# Design review: a minibinder against a VapC family toxin

The target was a type II toxin-antitoxin system VapC family toxin from a Marinimicrobia bacterium.

Target sequence: MIVVDTNVIAYLMINGEFTDRAKKVFMKDPEWVAPVLWKYEFLNILATLVNTGRADLNDVIKHYEKTIKILSRIEKEPNYDNVLSLTKHHKISAYDAQFVSLAMEINIPLITQDNQLLENFPDLAKSMHQFIS

Starting binder sequence: SEESAYDWFMGEDEENLTEEDKEEIRKIAEEVKSKIKGKTAEEKYQILLEIGREVKTPLGKGTIAAANLMDLEDLDEKDVLKFLRKAQAFAKKQ

Folding the sequences together gives this model.
């Protein structure tokens, strides 16, 4: 069981440069967990693809609905007191702190490509490359 | 690109299943059929995670993967063998 950030989910669900690496992460541990925030961040990623002309609106709507239908079951919520404490002590966003707090509470790795999280939490956070190596 | 992780997972090759793979699928299928009967999609998800964690062969991971990538709402007893064949095909890609 691993916590994944929204970008790792997006790499798996949206074909691109890092999709093959995200598939290897999923093959190594298919039990993914994320805060409910992931689907709102994922929606914003899809909106950006449409607004920059990189995806068709109708295709994105269908893809969002399919993704939410299958992946909403991975959702777990962190303790909000712990989230706020992390933002104070580590100068990270409340968004990032939800993923970090959840991984700490369950005592499982956080898989992320965010260099700030990798630097601030070296015993908890792993890059996709570090996890599959 | 149009291929999602769902389409990647569903693009399985069941032709490579051995008699050992088929026997393992049959053993697990009876437990899955009995436990998912009359359950909601969320309940089926938790049941499949528990079974997948207990199965120490590659089919255990495959069961968890299938639970996260396949539609559980319409999964019933008649579809369990198809579900587990997809899970085993994923496990063999490792």
């Amino acid at each position: 069981m691993i916590v994944v950030d929204t970008n790792v989910i997006a790499y798996l669900m949206i074909n691109g440069e890092f999709t093959d690496r995200a598939k290897k992460v999923f093959m190594k541990d298919p039990e993914w967990v994320a805060p409910v925030l992931w689907k709102y961040e994922f929606l914003n990623i899809l909106a950006t693809l449409v607004n920059t002309g990189r995806a068709d609106l109708n295709d994105v709507i269908k893809h969002y609905e399919k993704t939410i239908k299958i992946l909403s079951r991975i959702e777990k919520e962190p303790n909000y007191d712990n989230v706020l404490s992390l933002t104070k002590h580590h100068k990270i966003s409340a968004y990032d702190a939800q993923f970090v707090s959840l991984a700490m509470e369950i005592n499982i790795p956080l898989i992320t490509q965010d260099n700030q999280l990798l630097e601030n939490f070296p015993d908890l956070a792993k890059s996709m490359h570090q996890f599959i190596s | 690109s149009e291929e999602s992780a769902y389409d990647w997972f569903m693009g399985e090759d069941e032709e490579n299943l051995t008699e050992e793979d088929k026997e393992e699928i049959r053993k697990i299928a009876e437990e899955v059929k009995s436990k998912i009967k009359g359950k909601t999609a969320e309940e089926k998800y938790q049941i499949l995670l528990e079974i997948g964690r207990e199965v120490k062969t590659p089919l255990g991971k495959g069961t968890i993967a299938a639970a996260n990538l396949m539609d559980l709402e319409d999964l019933d007893e008649k579809d369990v063998l198809k579900f587990l064949r997809k899970a085993q095909a994923f496990a063999k890609k490792q």

All structures and effects on binding described here were computed, not measured.

## Design 1: E3N/Y45E/A65M

In the starting binder, the first template, E3 grazed target N15, Y45 lay against target R73, and A65 in helix 4 sat on target F26 and P30. With E3N/Y45E/A65M, the design ranked far worse. E45 formed a salt bridge with target R73 and M65 reached target M27, but binder D71, F90 and Q94 each lost an interaction. Methionine may have crowded a snug site, although no swap was tested alone.

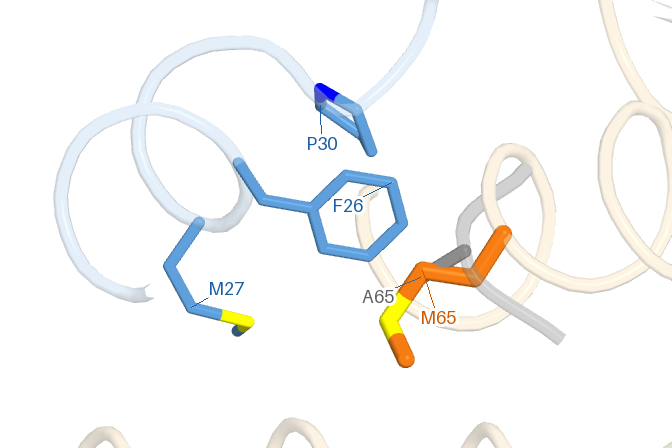
A65M beside target F26, M27 and P30, with the old side chain gray, the new one orange and target residues blue. Throughout, dashed lines are the polar contacts of just the one model drawn; the discussion ignores those that don't recur across predictions.

## Design 2: R53Q

R53Q replaced a helix 3 arginine that formed a salt bridge with target E31. The modelled interface deteriorated sharply. Q53 found no lasting partner, which suggests that pairing with this glutamate called for arginine's reach and positive charge.

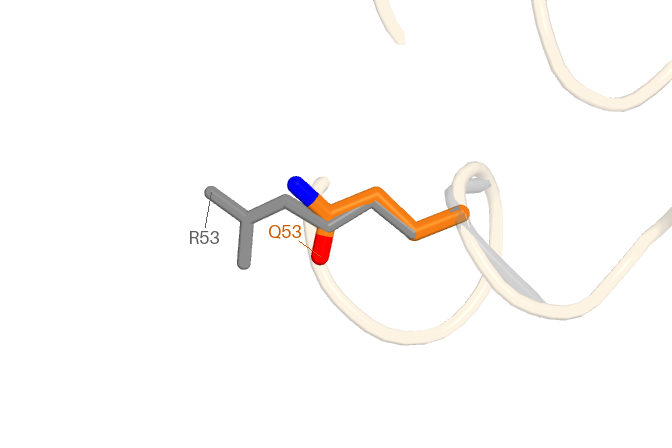
R53Q, with the old binder laid onto the new pose.

## Design 3: K93Y

Binder K93, in helix 5, only brushed target M27. K93Y was predicted to be deleterious. The tyrosine did not settle on the target, and neighboring Q94 lost its hydrogen bond to the backbone of target M27. The ring may have disturbed the binder's C-terminus while offering nothing in return.

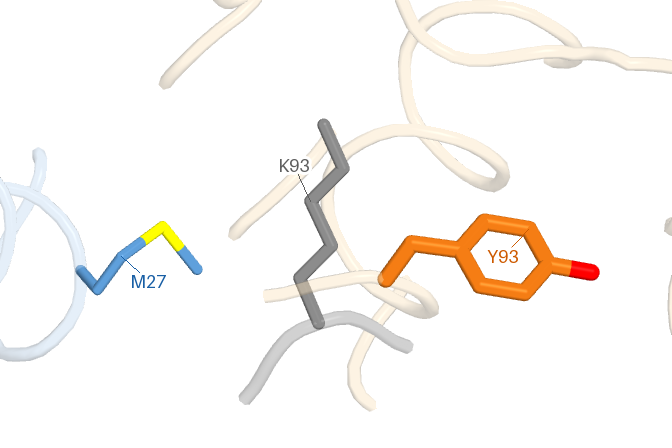
K93Y near target M27.

## Design 4: L69Q

L69Q put a polar amide in place of the helix 4 leucine resting on target F26. The design ranked far lower, and the binder could no longer be placed reliably. Glutamine was probably a poor cover for the aromatic ring, since burying an amide without hydrogen-bond partners is costly.

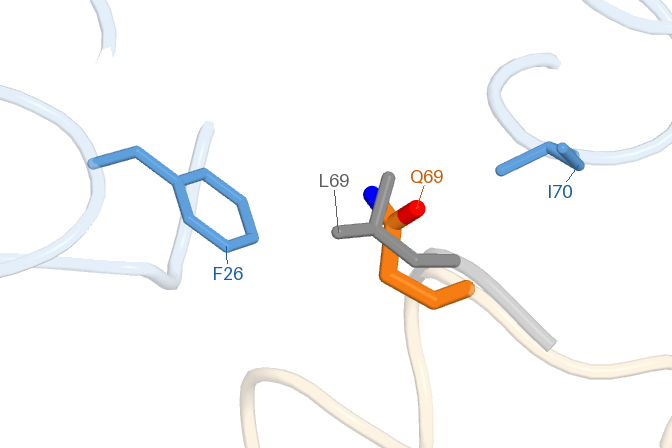
L69Q with target F26 and I70.

## Design 5: M70I

M70I changed a binder loop residue that had only glancing contact with target R73. The modelled interface improved, and this design became the template. The isoleucine merely skimmed target I70, but binder N68 gained packing against target F26, as did binder D71 against target K69. A less flexible, branched side chain may have helped position those neighbors.

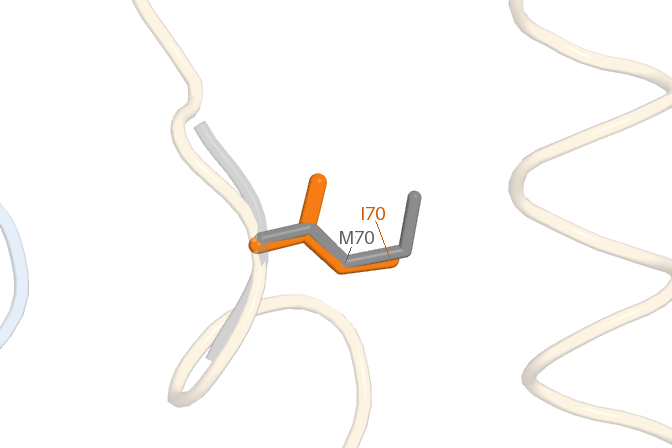
The M70I swap in the binder.

## Design 6: L81I

Binder L81, in helix 5, had no persistent contact with the target. L81I ranked higher and was carried forward. The isoleucine made no such contact either, while binder D71 gained packing against target I70. The benefit was presumably indirect, perhaps through a small adjustment between the binder's helices.

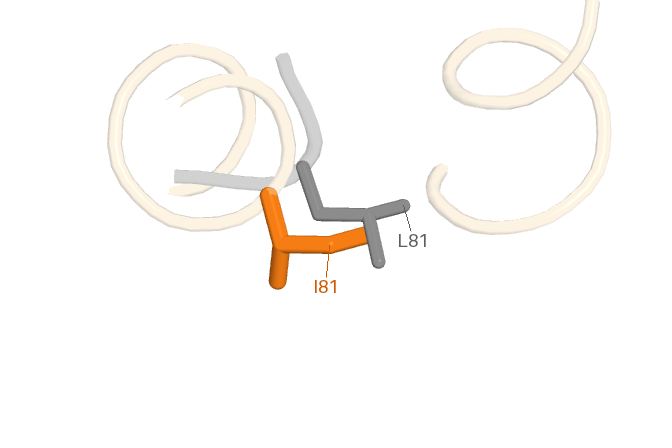
The L81I swap in the binder.

## Design 7: T63V

T63V exchanged a hydroxyl for a methyl group at a helix 4 position that did not engage the target. The swap was expected to reduce affinity. V63 also stayed out of the interface, but binder Y6 lost its packing against target M13 and I70, and binder D71 came away from target I70. The contacts did not reveal how the change spread that far.

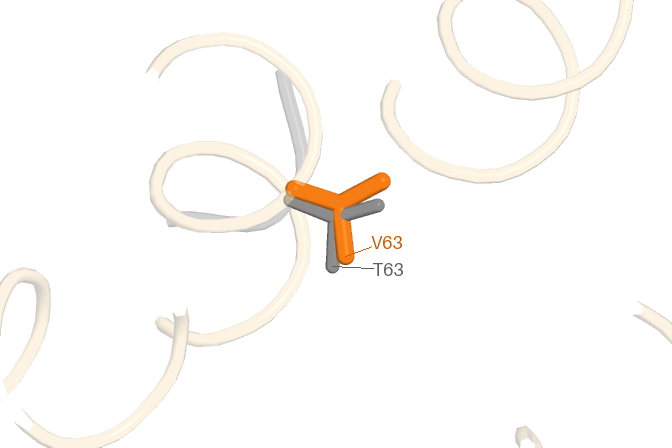
The T63V swap in the binder.

## Design 8: L49Y

L49Y enlarged a helix 3 residue that leaned on target E31. This design ranked far worse than the template. Y49 hardly met the glutamate, the salt bridge from binder R53 disappeared, and binder W8 lost its hold on target F26 and M27. The ring was probably too bulky here, and as in design 2, a large setback accompanied the loss of that bridge.

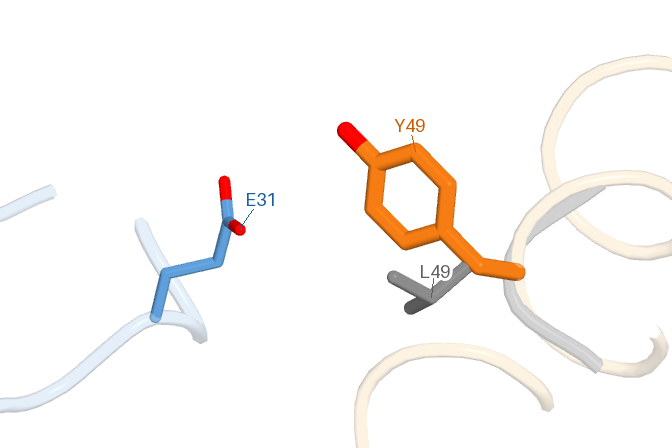
L49Y near target E31, with the old binder laid onto the new pose.

## Design 9: E73K

In the template, loop residue E73 formed a salt bridge with target K69. Reversing its charge with E73K was predicted to be strongly deleterious. K73 had no stable target contact, and helix 1 lost packing against target M13 and F26. New backbone hydrogen bonds elsewhere did not compensate. Replacing attraction with repulsion between two lysines was the likely cause.

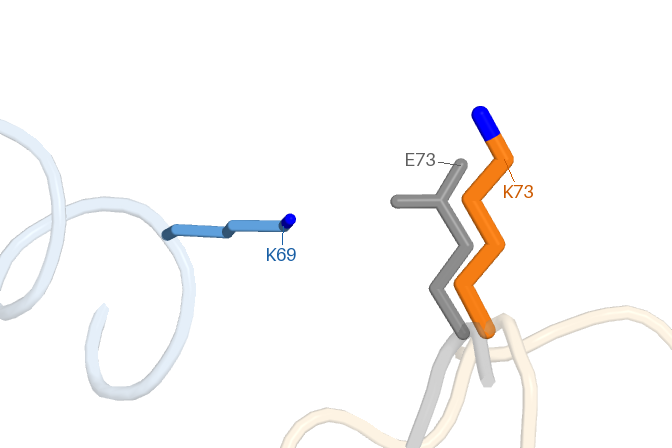
E73K with target K69.

## Design 10: A5T/L69E/D71E

Binder A5, in helix 1, nestled against target L12 and M13, and L69 covered target F26. Loop residue D71 paired with target K69 and touched target I70. After A5T/L69E/D71E, the design ranked far lower, with no dependable binding arrangement. A charge beside target F26 was a plausible culprit given L69Q, but the other swaps could have contributed.

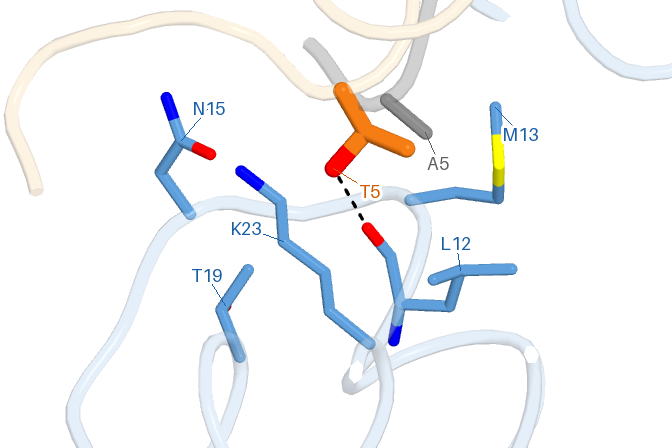
A5T among target L12, M13, N15, T19 and K23.

## Design 11: E12L/K33E/T63V

E12L/K33E/T63V altered a loop, helix 2 and helix 4, all at positions without sustained target contact. The combination ranked better and became the template. None of the new residues engaged the target, and binder A5, W8 and D71 each lost some packing, so the contacts did not explain the gain. Because T63V alone had ranked worse, one or both of its companions presumably outweighed or altered its effect.

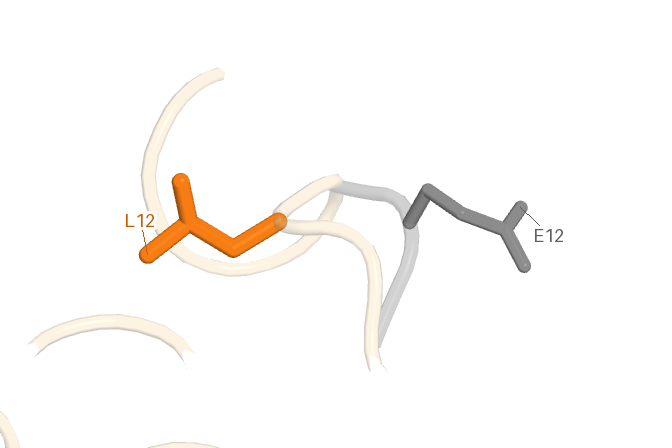
E12L, with the old binder laid onto the new pose.

## Design 12: E2L/W8F/N68M

Binder E2 rested on target N15, and W8, in helix 1, spanned target K23 and M27. N68, in helix 4, touched target F26 and hydrogen-bonded to the backbone of target P30. E2L/W8F/N68M made the modelled interface deteriorate severely.

The binder shifted, and its A5 and Y6 lost packing. L2 was disengaged, F8 kept only target K23, and M68 lay against target P30 without the hydrogen bond. Both the smaller ring and the missing amide could have mattered.

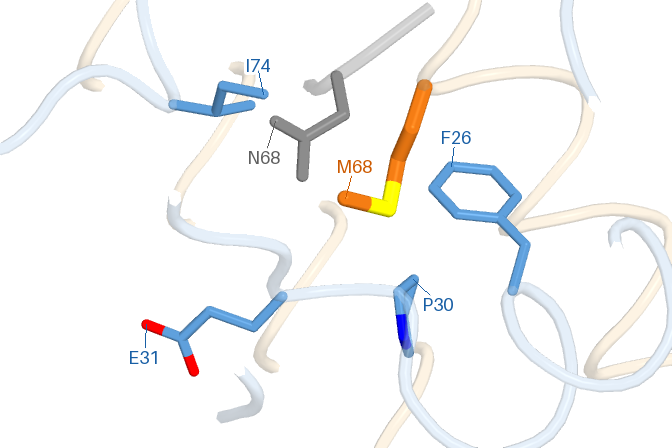
N68M with target F26, P30, E31 and I74.

## Design 13: E3A/Y45T/R53Y

Binder E3 lightly touched target N15 and K23, while in helix 3, Y45 lay against target R73 and R53 paired with target E31. E3A/Y45T/R53Y was expected to reduce affinity greatly. The binder's placement became too uncertain to assign contacts. Losing the arginine may have been enough, as in design 2, though the swaps' effects could not be separated.

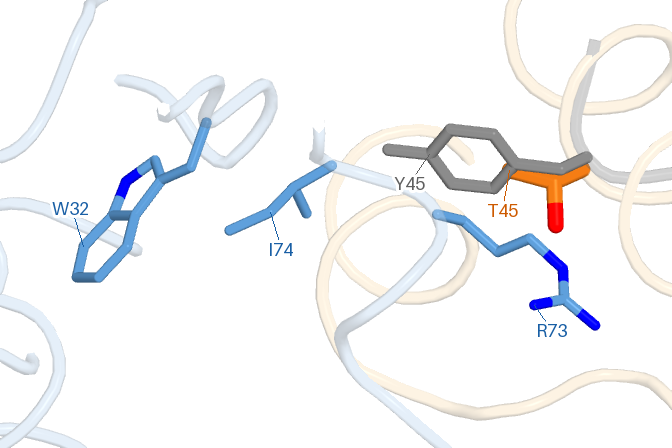
Y45T with target W32, R73 and I74, the variant laid onto the earlier design's pose.

## Design 14: I70V

I70V trimmed one carbon from binder I70, which by then had no regular target contact. The swap was predicted to be neutral, and the template kept isoleucine. V70 grazed target I70, and binder A5 regained target M13. Both side chains branch at the beta carbon, so that shape may have mattered more to the loop than length did.

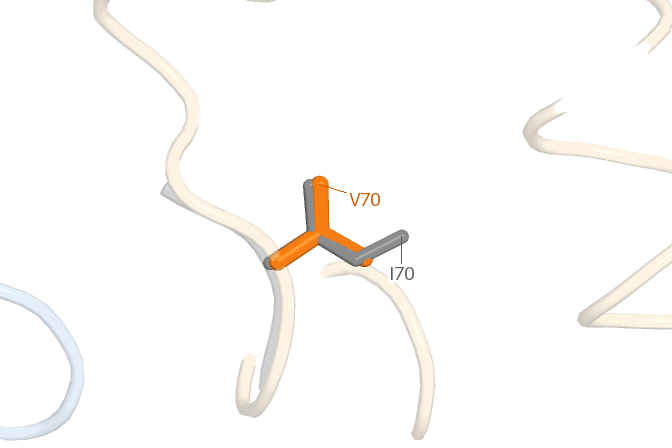
The I70V swap in the binder.

## Design 15: D7N/I64V/Q94H

Binder D7, initially salt-bridged to target K66, only brushed it in this template. I64, in helix 4, sat on target P30 and E31, and terminal Q94 hydrogen-bonded to the backbone of target M27. D7N/I64V/Q94H ranked far worse. N7 and V64 kept the same partners, whereas H94 packed against target M27 without the hydrogen bond. That loss, perhaps with looser packing by valine, may have contributed.

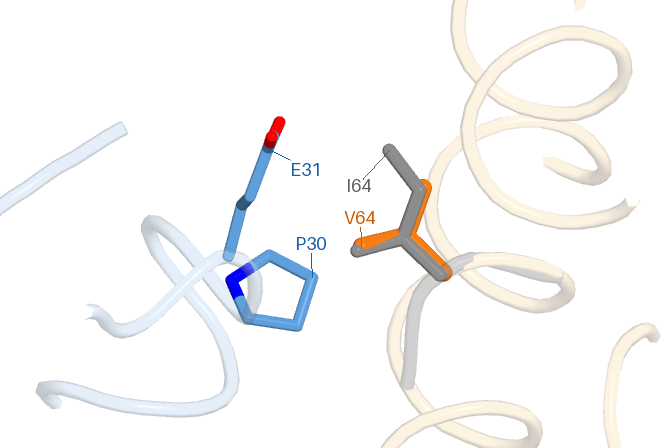
I64V against target P30 and E31.

## Design 16: Q94Y

Q94Y changed only the terminal glutamine that bonded to the backbone of target M27. The design ranked lower. Like histidine, tyrosine traded the hydrogen bond for packing against that methionine, and binder W8 regained target F26. The polar link appeared to be worth more than the added packing.

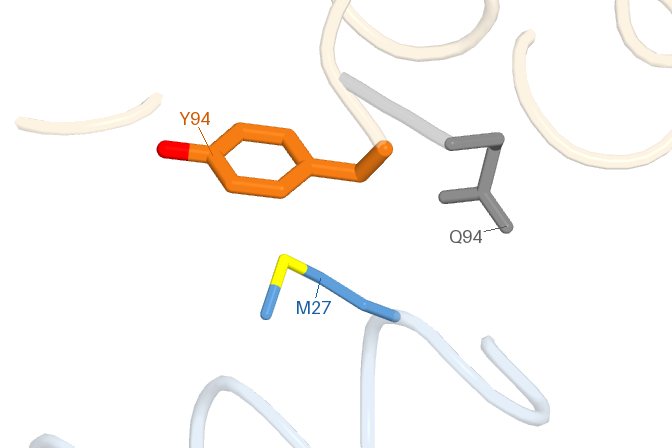
Q94Y beside target M27.

## Design 17: K22L/E42D/Y45K

Binder K22, in helix 2, lay outside the interface. In helix 3, E42 skimmed target R73 and Y45 packed against it. With K22L/E42D/Y45K, the modelled interface deteriorated. D42 gained a salt bridge to target R73 and K45 hydrogen-bonded to that arginine's backbone, but binder N68 lost its packing against target F26. The new polar contacts may not have repaid the cost of displacing water, though no single swap could be blamed.

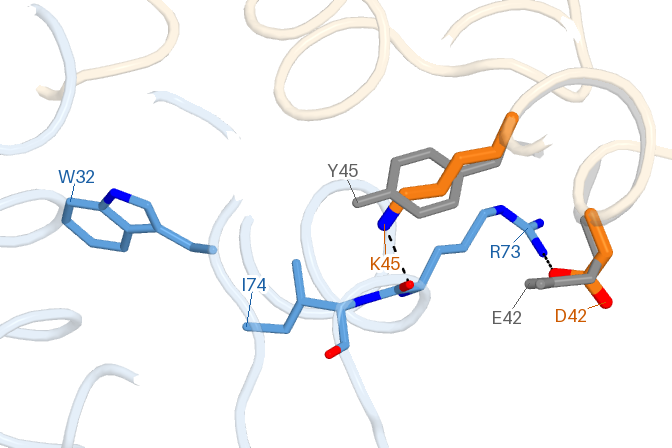
Y45K and E42D with target W32, R73 and I74.

## Design 18: L69I

L69I kept the residue covering target F26 hydrophobic but moved its branch point. It was predicted to be deleterious. I69 still met the ring, and binder A5, W8 and L72 gained packing, so the contacts gave no clear explanation. Isoleucine may have suited the helix less well. The setback was smaller than with glutamine, consistent with a need for a nonpolar side chain.

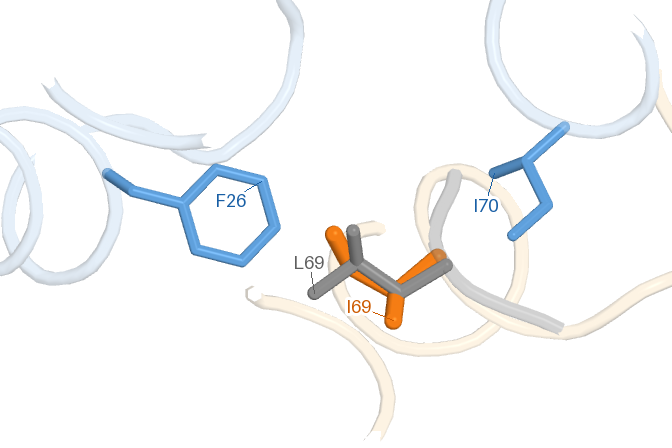
L69I with target F26 and I70.

## Design 19: A41P

Binder A41, in helix 3, made marginal contact with target R73. A41P ranked about level with the template and was not adopted. Proline kept the same faint contact, and was perhaps tolerated because it lay near the start of the helix, where its missing backbone NH matters little.

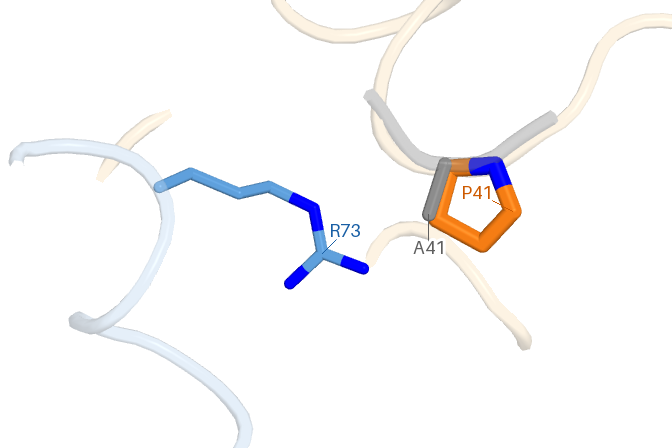
A41P near target R73.

## The best design and what the target favored

Design 11 was the best overall and ranked far better than the start. It carried E12L/K33E/T63V/M70I/L81I. None of these residues held a steady target contact in the confidently predicted final interface, so the gains were probably indirect.

Final binder sequence: SEESAYDWFMGLDEENLTEEDKEEIRKIAEEVESKIKGKTAEEKYQILLEIGREVKTPLGKGVIAAANLIDLEDLDEKDVIKFLRKAQAFAKKQ

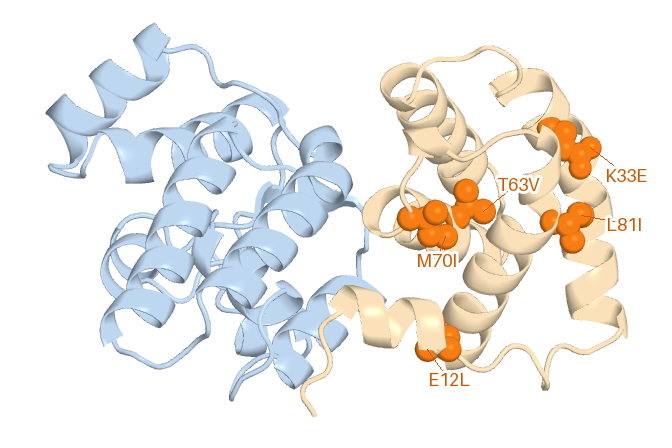
The final complex, with the target pale blue, the binder pale orange and side chains that differ from the start as orange spheres.

The predictions favored close nonpolar cover of target F26, M27 and P30, supplied by binder W8, I64, A65, L69 and F90. The evidence was clearest for leucine at 69, where both a polar replacement and an isomer ranked lower. Tryptophan at 8, isoleucine at 64 and a small residue at 65 looked worth keeping, but were changed only in combinations. The same held for binder A5 against target L12 and binder Y45 against target R73. Binder F90 was never varied, nor was Y6, which lay on target K66 and I70.

Around that patch, the predictions favored complementary charges: binder R53 opposite target E31, and acidic D71 and E73 near target K69. They also favored amides that could bond to the target's backbone, namely binder Q94 at target M27 and, less certainly, binder N68 at target P30. The binder changes to avoid were polarity at 69, loss of arginine at 53, a positive charge at 73, and aromatic rings at 49, 93 or 94.